# Reading a minibinder interface on a DUF5082 domain

The surface this binder covers is a long, mostly helical face of a DUF5082 domain-containing protein from Pseudobutyrivibrio. Hydrophobic side chains run along it, with charged ones at the margins and a loop bearing aromatic residues at one end. The binder is a 69-residue minibinder with two helices.

Target sequence: MSQADIEAARAEAAERARREAEEAERRRQARIRELRSQLSGVESRISHFEGVLKHLTDARTSMNNLKNRLNADVDTPVISYDLHGASDWEGTNALNGVVALANIKNSRSAYDSDVDKLISDIGRGVDKANSILQDLYRQRNNILSELRSLGA

Starting binder: MEEKEKIFKLLENFMKILSPEIRKKIKKARKKLEEGDFDEVAEEIEELKKVFTPYIPKGKKMREEAERR

Modelled complex:
Amino acid sequence: MSQADIEAARAEAAERARREAEEAERRRQARIRELRSQLSGVESRISHFEGVLKHLTDARTSMNNLKNRLNADVDTPVISYDLHGASDWEGTNALNGVVALANIKNSRSAYDSDVDKLISDIGRGVDKANSILQDLYRQRNNILSELRSLGA
Amino acid sequence: MEEKEKIFKLLENFMKILSPEIRKKIKKARKKLEEGDFDEVAEEIEELKKVFTPYIPKGKKMREEAERR
């Protein structure tokens, strides 16, 4: 093998190595741009669901407070007050009053059940929002880890 | 007498807010929660709270008057 043949082979290997390095750098930069785009999307979703979690938690507290205030301040005093005075009613008027109160109690009971179910569903929504956030935190950590491995 | 009339008037108004439309709104909010449409749920809940808010001060006043007796 001549000295010229050795030098030609080395030059060809060096050129091939340079092209491969340039391609690897282009792929690295393309991946970094993709990961930064994904990170921006994940961070936007984190901000959104942290807001959702706060709003649902506040809504659950507010609905529980509203339910308790309606029971204590509206239902109990109205029904107790009217029943205490019901002895003044006579005949048909007393019967109509009893029927009206029964209808109000039944409508109130059905409404109270619907509110309890809504409060329970809000609680499940809080759990879902937390689960979504945990997955998003994992995605963010994975993206940040890969960015570090690429030198970004 | 007048107090009894005010109580029955409050009951009549309260029965109007227990209407099927309010129960439909509650069911709609529950469906949105199941579907994961949480932004719309917050708006539905605020609308529900606005329906009941005016009646709470009236009921509290009646409770305080009843407790003084």

All structures and binding outcomes here are computed, not measured. Each candidate is built from the best design so far, the incumbent, and compared with it. Mutations always refer to the binder.

## Candidate 1

Problem: Binder Leu11 and Leu33, in helix 1, touch target Ile104 and Asp121/Ile122, respectively. Binder Phe38, in helix 2, covers target Val52, Leu56, Gly125 and Lys128. Should L11M+L33F+F38V be avoided?

Solution: Not necessarily; the prediction is neutral, and the start remains the incumbent. Met11 adds target Val78, Ala100 and Leu101, and Phe33 adds Leu118 and Gly125, while Val38 keeps only Lys128. Gains and losses may cancel.

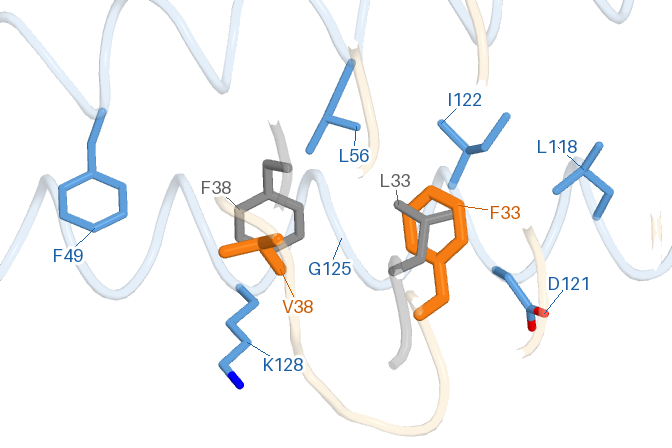
L33F and F38V near target Leu56, Leu118, Ile122 and Lys128, with old side chains gray, new ones orange and target residues blue. These views use one predicted model apiece and draw its polar contacts as dashes; the text goes by what most predictions agree on, which may be fewer bonds.

## Candidate 2

Problem: Binder Ala29, in helix 1, just grazes target Leu118. Would A29R make a stronger or weaker binder?

Solution: Weaker, by prediction. No reliable complex emerges, so the new contacts are unknown. A long, charged side chain may fit poorly beside this hydrophobic residue.

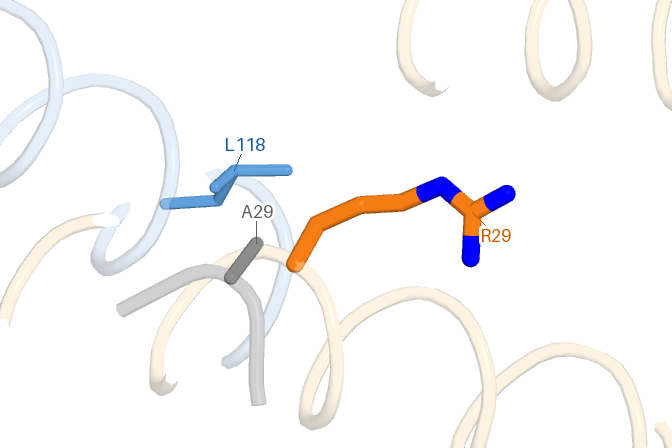
A29R beside target Leu118.

## Candidate 3

Problem: Binder Met1, at the N-terminus, makes no lasting contact with the target. Can I order M1S without worrying about losing binding?

Solution: Yes, predicted binding holds steady, though the incumbent stays. Ser1 is equally uninvolved. The hydrogen bond from binder Glu3 to target Tyr81 disappears, apparently at little cost.

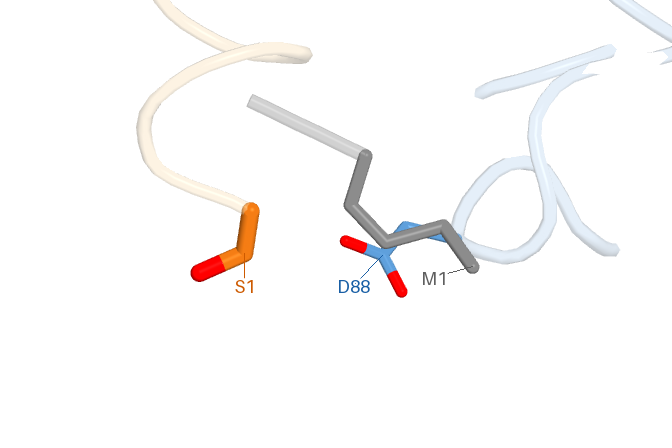
M1S near target Asp88, with the old binder overlaid on the new pose.

## Candidate 4

Problem: Binder Glu34, in helix 1, is clear of the target. In helix 2, Phe38 covers the target's Val52/Leu56 patch and Leu48 brushes its Leu118. Does E34Y+F38N+L48E push affinity up or down?

Solution: Down, in the model, with no trustworthy placement. Replacing two hydrophobic residues with polar ones plausibly harms the interface or the binder's own core, but the mutations cannot be judged separately.

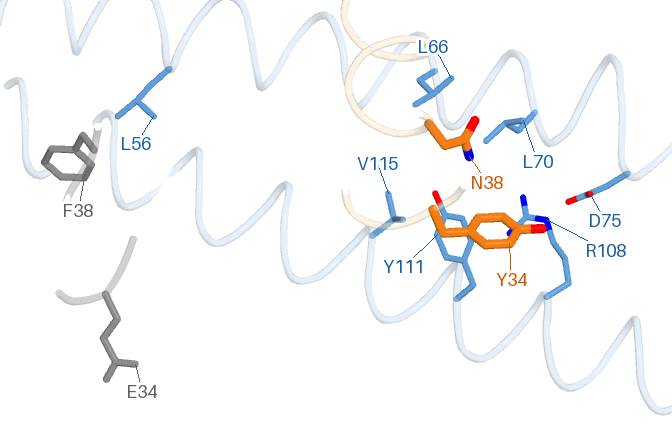
F38N and E34Y overlaid on the earlier pose, with target Leu56, Leu66, Leu70 and Tyr111 among the residues drawn.

## Candidate 5

Problem: Binder Glu34 makes no stable target contact, whereas Ile45, in helix 2, nestles among target Ala59, Met63 and Ile122. What is the effect of E34K+I45N on binding?

Solution: Negative, as predicted, and the binder's position becomes uncertain. Asparagine's amide would find few hydrogen-bond partners in that greasy pocket, although the charge reversal at binder position 34 could also matter.

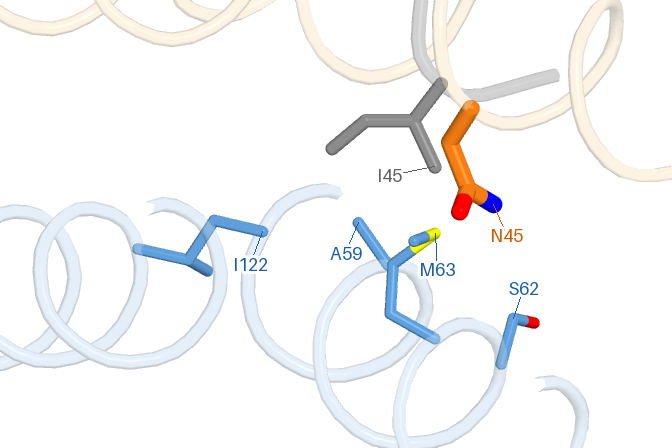
I45N among target Ala59, Ser62, Met63 and Ile122.

## Candidate 6

Problem: Binder Glu5, early in helix 1, does not consistently reach the target. Would E5L hurt the binder's grip?

Solution: No, binding is expected to hold steady, and the incumbent stands. Leu5 meets target Trp89, Asn93 and Asn96, but binder Ile7 leaves target Tyr81 and binder Phe14 leaves target Val74. Contacts seem to be redistributed without net benefit.

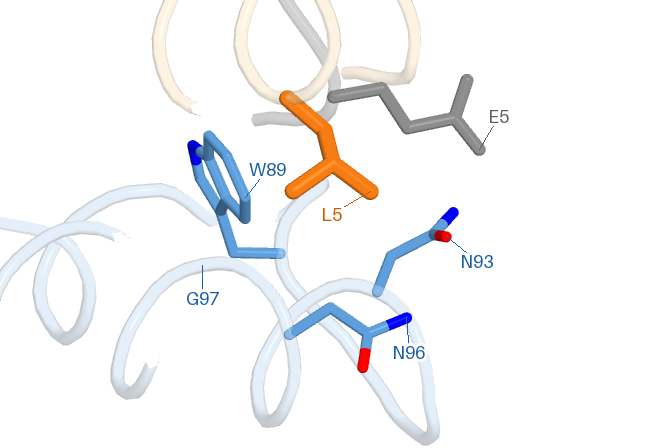
E5L near target Trp89, Asn93 and Asn96, with the old binder overlaid on the new pose.

## Candidate 7

Problem: Binder Arg63, late in helix 2, forms a salt bridge with target Asp73 and touches Pro77. Should R63F be avoided?

Solution: Not necessarily; the computed effect is neutral, so it is not kept. Phe63 lies against target Pro77 and Tyr81. Ring packing may compensate for the lost salt bridge.

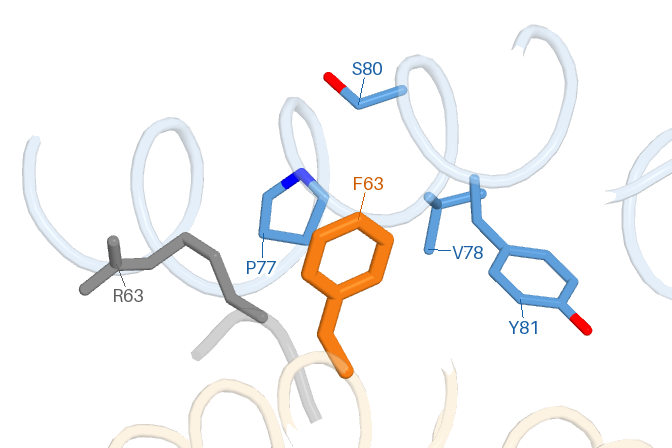
R63F near target Pro77, Val78 and Tyr81, with the old binder overlaid on the new pose.

## Candidate 8

Problem: Binder Arg23, in helix 1, pairs its charge with target Asp114. Would you call the R23H variant stronger or weaker?

Solution: Neither; modelled binding is comparable, and the incumbent remains. His23 hydrogen-bonds to target Asp114 and touches Ala110 and Tyr111, suggesting that a full positive charge is dispensable here.

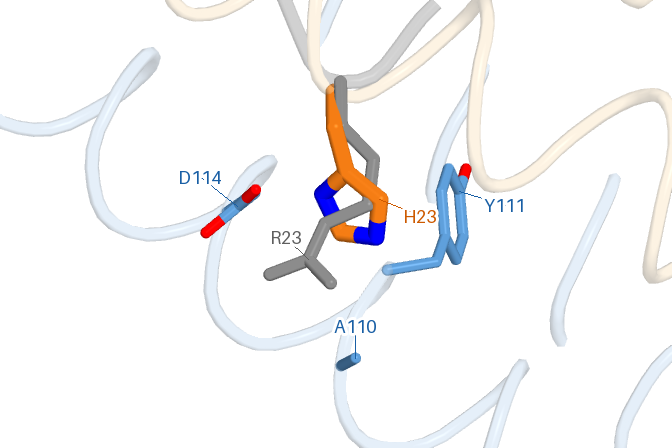
R23H beside target Ala110, Tyr111 and Asp114.

## Candidate 9

Problem: Binder Ile56, in helix 2, rests against target Leu66 and Arg69. Can I order I56R without fear of losing binding?

Solution: Yes, predicted binding holds, without displacing the incumbent. Arg56 gives up that packing and sits near the like-charged target Arg69. The contacts do not explain why this is tolerated.

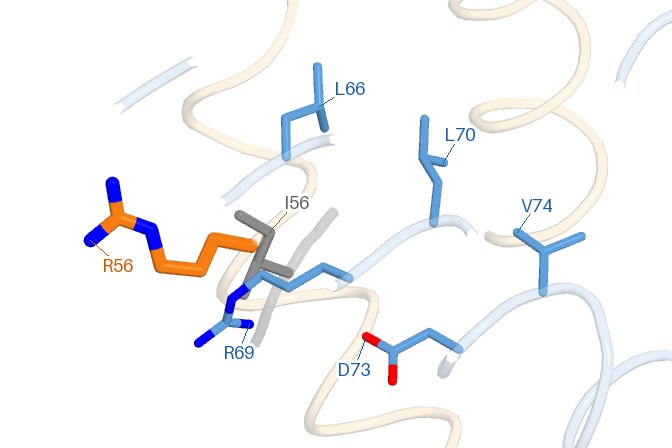
I56R near target Leu66, Arg69, Leu70 and Asp73.

## Candidate 10

Problem: In helix 2, binder Asp39 skims target His48 and Val52, and Arg63 bridges to target Asp73. The binder's terminal Arg69 hydrogen-bonds to and lies against target Tyr81. Which way does D39E+R63K+R69K move affinity?

Solution: Down, by prediction, leaving no dependable structure. Every charge is preserved, so side-chain shape or hydrogen bonding may matter. Since R63F is tolerated, losing binder Arg63 seems an insufficient explanation.

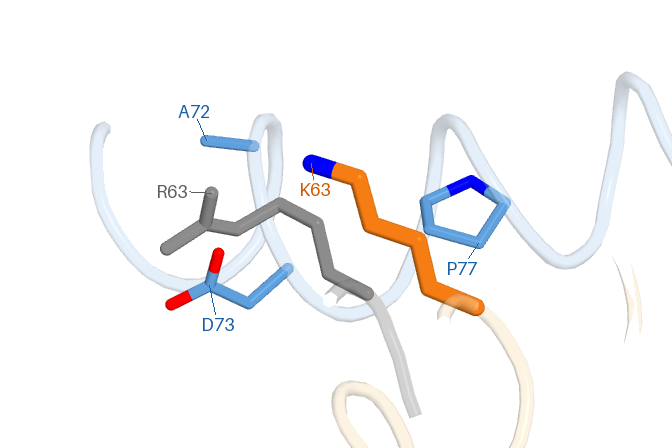
R63K near target Ala72, Asp73 and Pro77.

## Candidate 11

Problem: In helix 1, binder Ile7 touches target Tyr81 and Arg23 pairs with target Asp114. In helix 2, binder Lys60 meets target Asp73, partly through a backbone hydrogen bond. What does I7V+R23L+K60A do to binding?

Solution: The predicted effect is neutral, and none is retained. Val7 touches target Tyr81 and Trp89, Leu23 leans on Tyr111 and Asp114, and Ala60 disengages. New hydrogen bonds from binder residues 18 and 19 to target Tyr111 may offset the lost polar contacts.

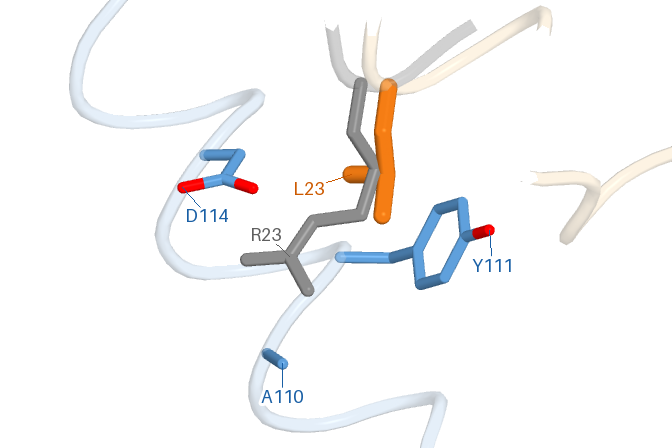
R23L beside target Ala110, Tyr111 and Asp114.

## Candidate 12

Problem: Binder Met15, in helix 1, touches target Ile104. In helix 2, Leu48 grazes target Leu118, and Ile56 meets target Leu66 and Arg69. Would M15F+L48Q+I56P hurt the grip?

Solution: Yes, modelled binding weakens, and no convincing arrangement is found. Because binder position 56 accepts arginine, proline's disruption of the helix is a likelier cause than lost packing there. A bulkier Phe15 or polar Gln48 could also be responsible.

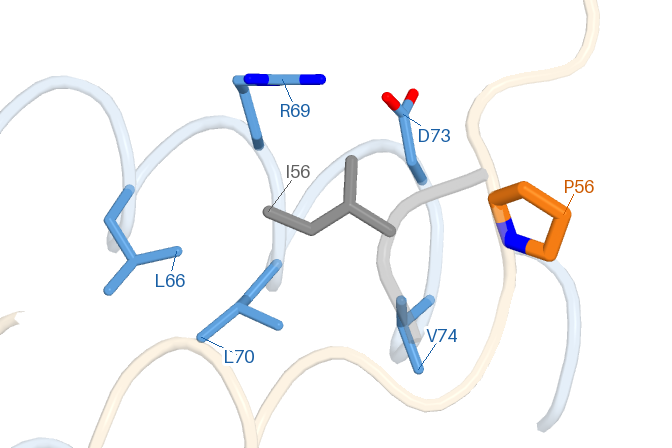
I56P overlaid on the earlier pose, near target Leu66, Arg69 and Leu70.

## Candidate 13

Problem: Binder Glu12, in helix 1, and Ala42 and Thr53, in helix 2, all lack persistent target contacts. Should E12A+A42L+T53Y be avoided?

Solution: No, it boosts predicted binding and becomes the incumbent, carrying all three forward. Leu42 reaches target His55 and Leu56, while Ala12 and Tyr53 stay unengaged. Leucine plausibly fills space that alanine leaves open, but no variant isolates its contribution.

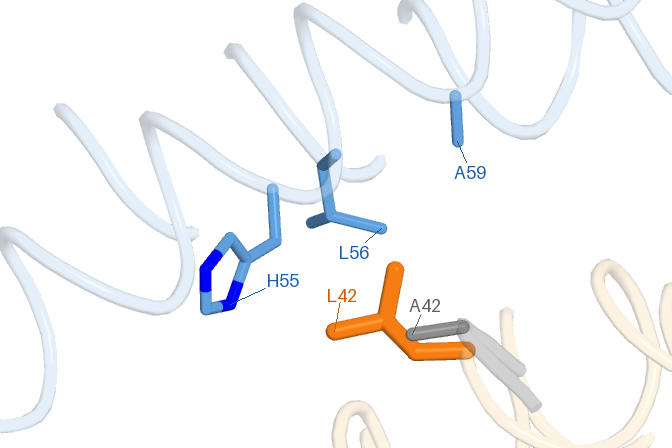
A42L beside target His55, Leu56 and Ala59.

## Candidate 14

Problem: Binder Ile26, in helix 1, sits against target Asp114 and Leu118. Would I26V give a stronger or weaker binder?

Solution: Neither; the prediction is comparable, so candidate 13 stays. Val26 keeps the same partners, suggesting that isoleucine's extra carbon adds little.

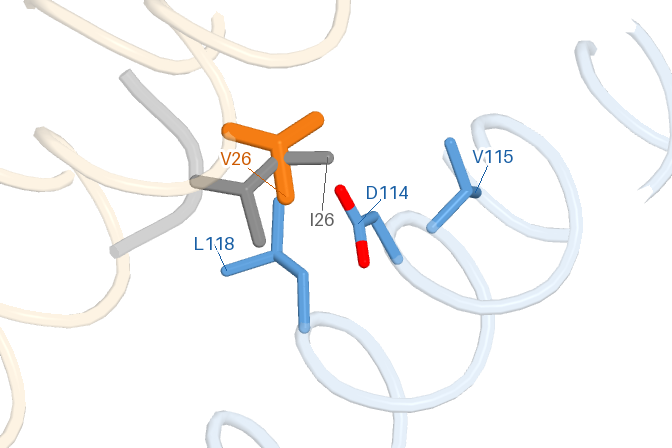
I26V beside target Asp114, Val115 and Leu118.

## Candidate 15

Problem: Binder Ala66, near the end of helix 2, has no regular partner on the target. Can I order A66F without risking binding?

Solution: Yes, predicted binding improves greatly, making this the incumbent. Phe66 meets target Tyr81 and Trp89, and binder Glu5 now touches target Trp89 and Asn93 and hydrogen-bonds to Asn96. The large ring probably buries aromatic surface beyond alanine's reach, steadying both binder ends against the loop.

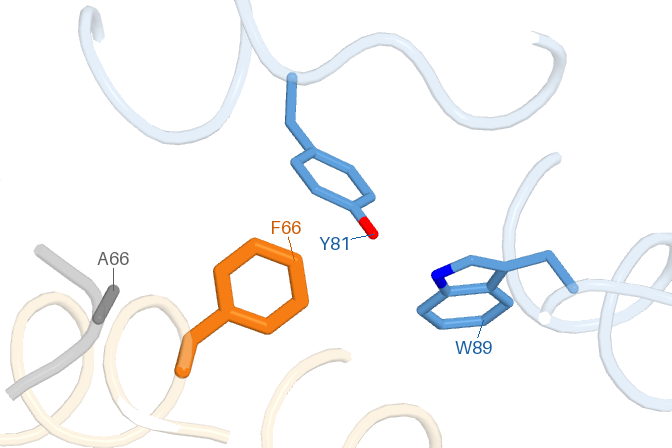
A66F beside target Tyr81 and Trp89.

## Candidate 16

Problem: In the incumbent's helix 1, Glu5 touches target Trp89, Asn93 and Asn96, hydrogen-bonding to the last. Binder Ile26 touches target Asp114, Val115 and Leu118. Does E5L+I26V push affinity up or down?

Solution: Up, in the model, and both mutations are kept. Leu5 and Val26 retain those neighbors, though the hydrogen bond goes, and binder Ser19 and Ala29 gain target Tyr111 and Leu118, respectively. Each mutation is neutral alone on an earlier incumbent, so the gain may depend on their pairing or the new background. Leucine may suit the tryptophan better once Phe66 is present.

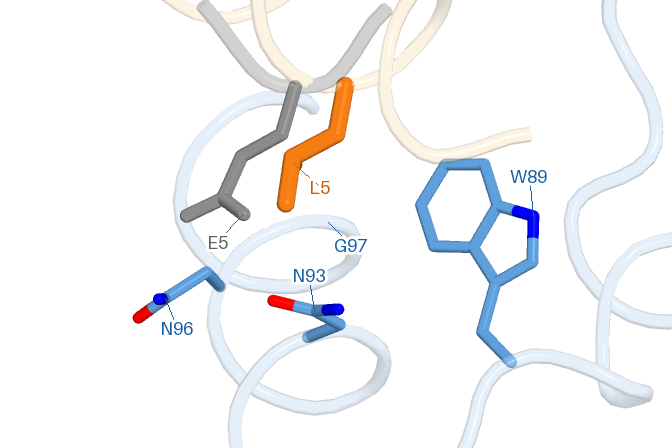
E5L beside target Trp89, Asn93, Asn96 and Gly97.

## The resulting design

Candidate 16 is the overall best, carrying E5L+E12A+I26V+A42L+T53Y+A66F. Its predicted binding is far better than the start's, and its interface is modelled with confidence.

Final binder: MEEKLKIFKLLANFMKILSPEIRKKVKKARKKLEEGDFDEVLEEIEELKKVFYPYIPKGKKMREEFERR

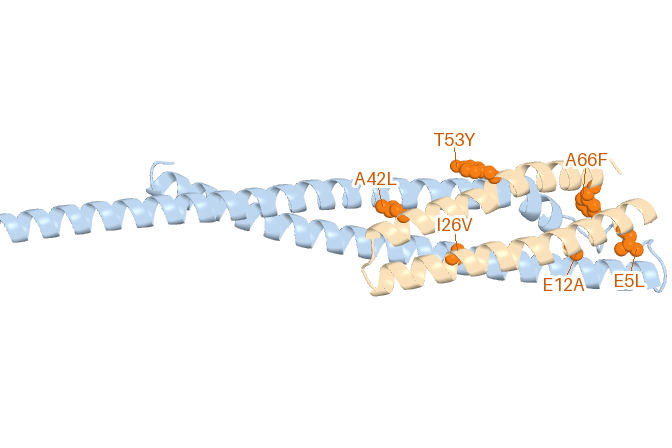
The whole final complex, with the target pale blue, the binder pale orange and side chains that differ from the start as orange spheres.

## What this target wants

The predictions favor hydrophobic coverage of the whole face, including its ends. The clearest gain is an aromatic ring at binder position 66, which rests on target Tyr81 in the final model. Nearby, binder Leu5 covers target Trp89, and Phe8 lies among target Val78, Leu83, Leu101 and Ile104. At the opposite end, binder Phe38 and Leu42 share target Leu56, though Leu42's benefit is seen only in combination.

Between them, the models favor nonpolar side chains: binder Met15 against target Ile104, Val26 and a small Ala29 against Leu118, Ile45 against Met63 and Ile122, and Phe52 against Leu66 and Leu70. The salt bridges made by binder Arg23 and Arg63 appear replaceable by other contacts.

The predictions argue against arginine at binder position 29. More tentatively, since these changes come in groups, they disfavor polar residues at 38, 45 and 48, proline at 56, and assuming that charge-preserving swaps are harmless.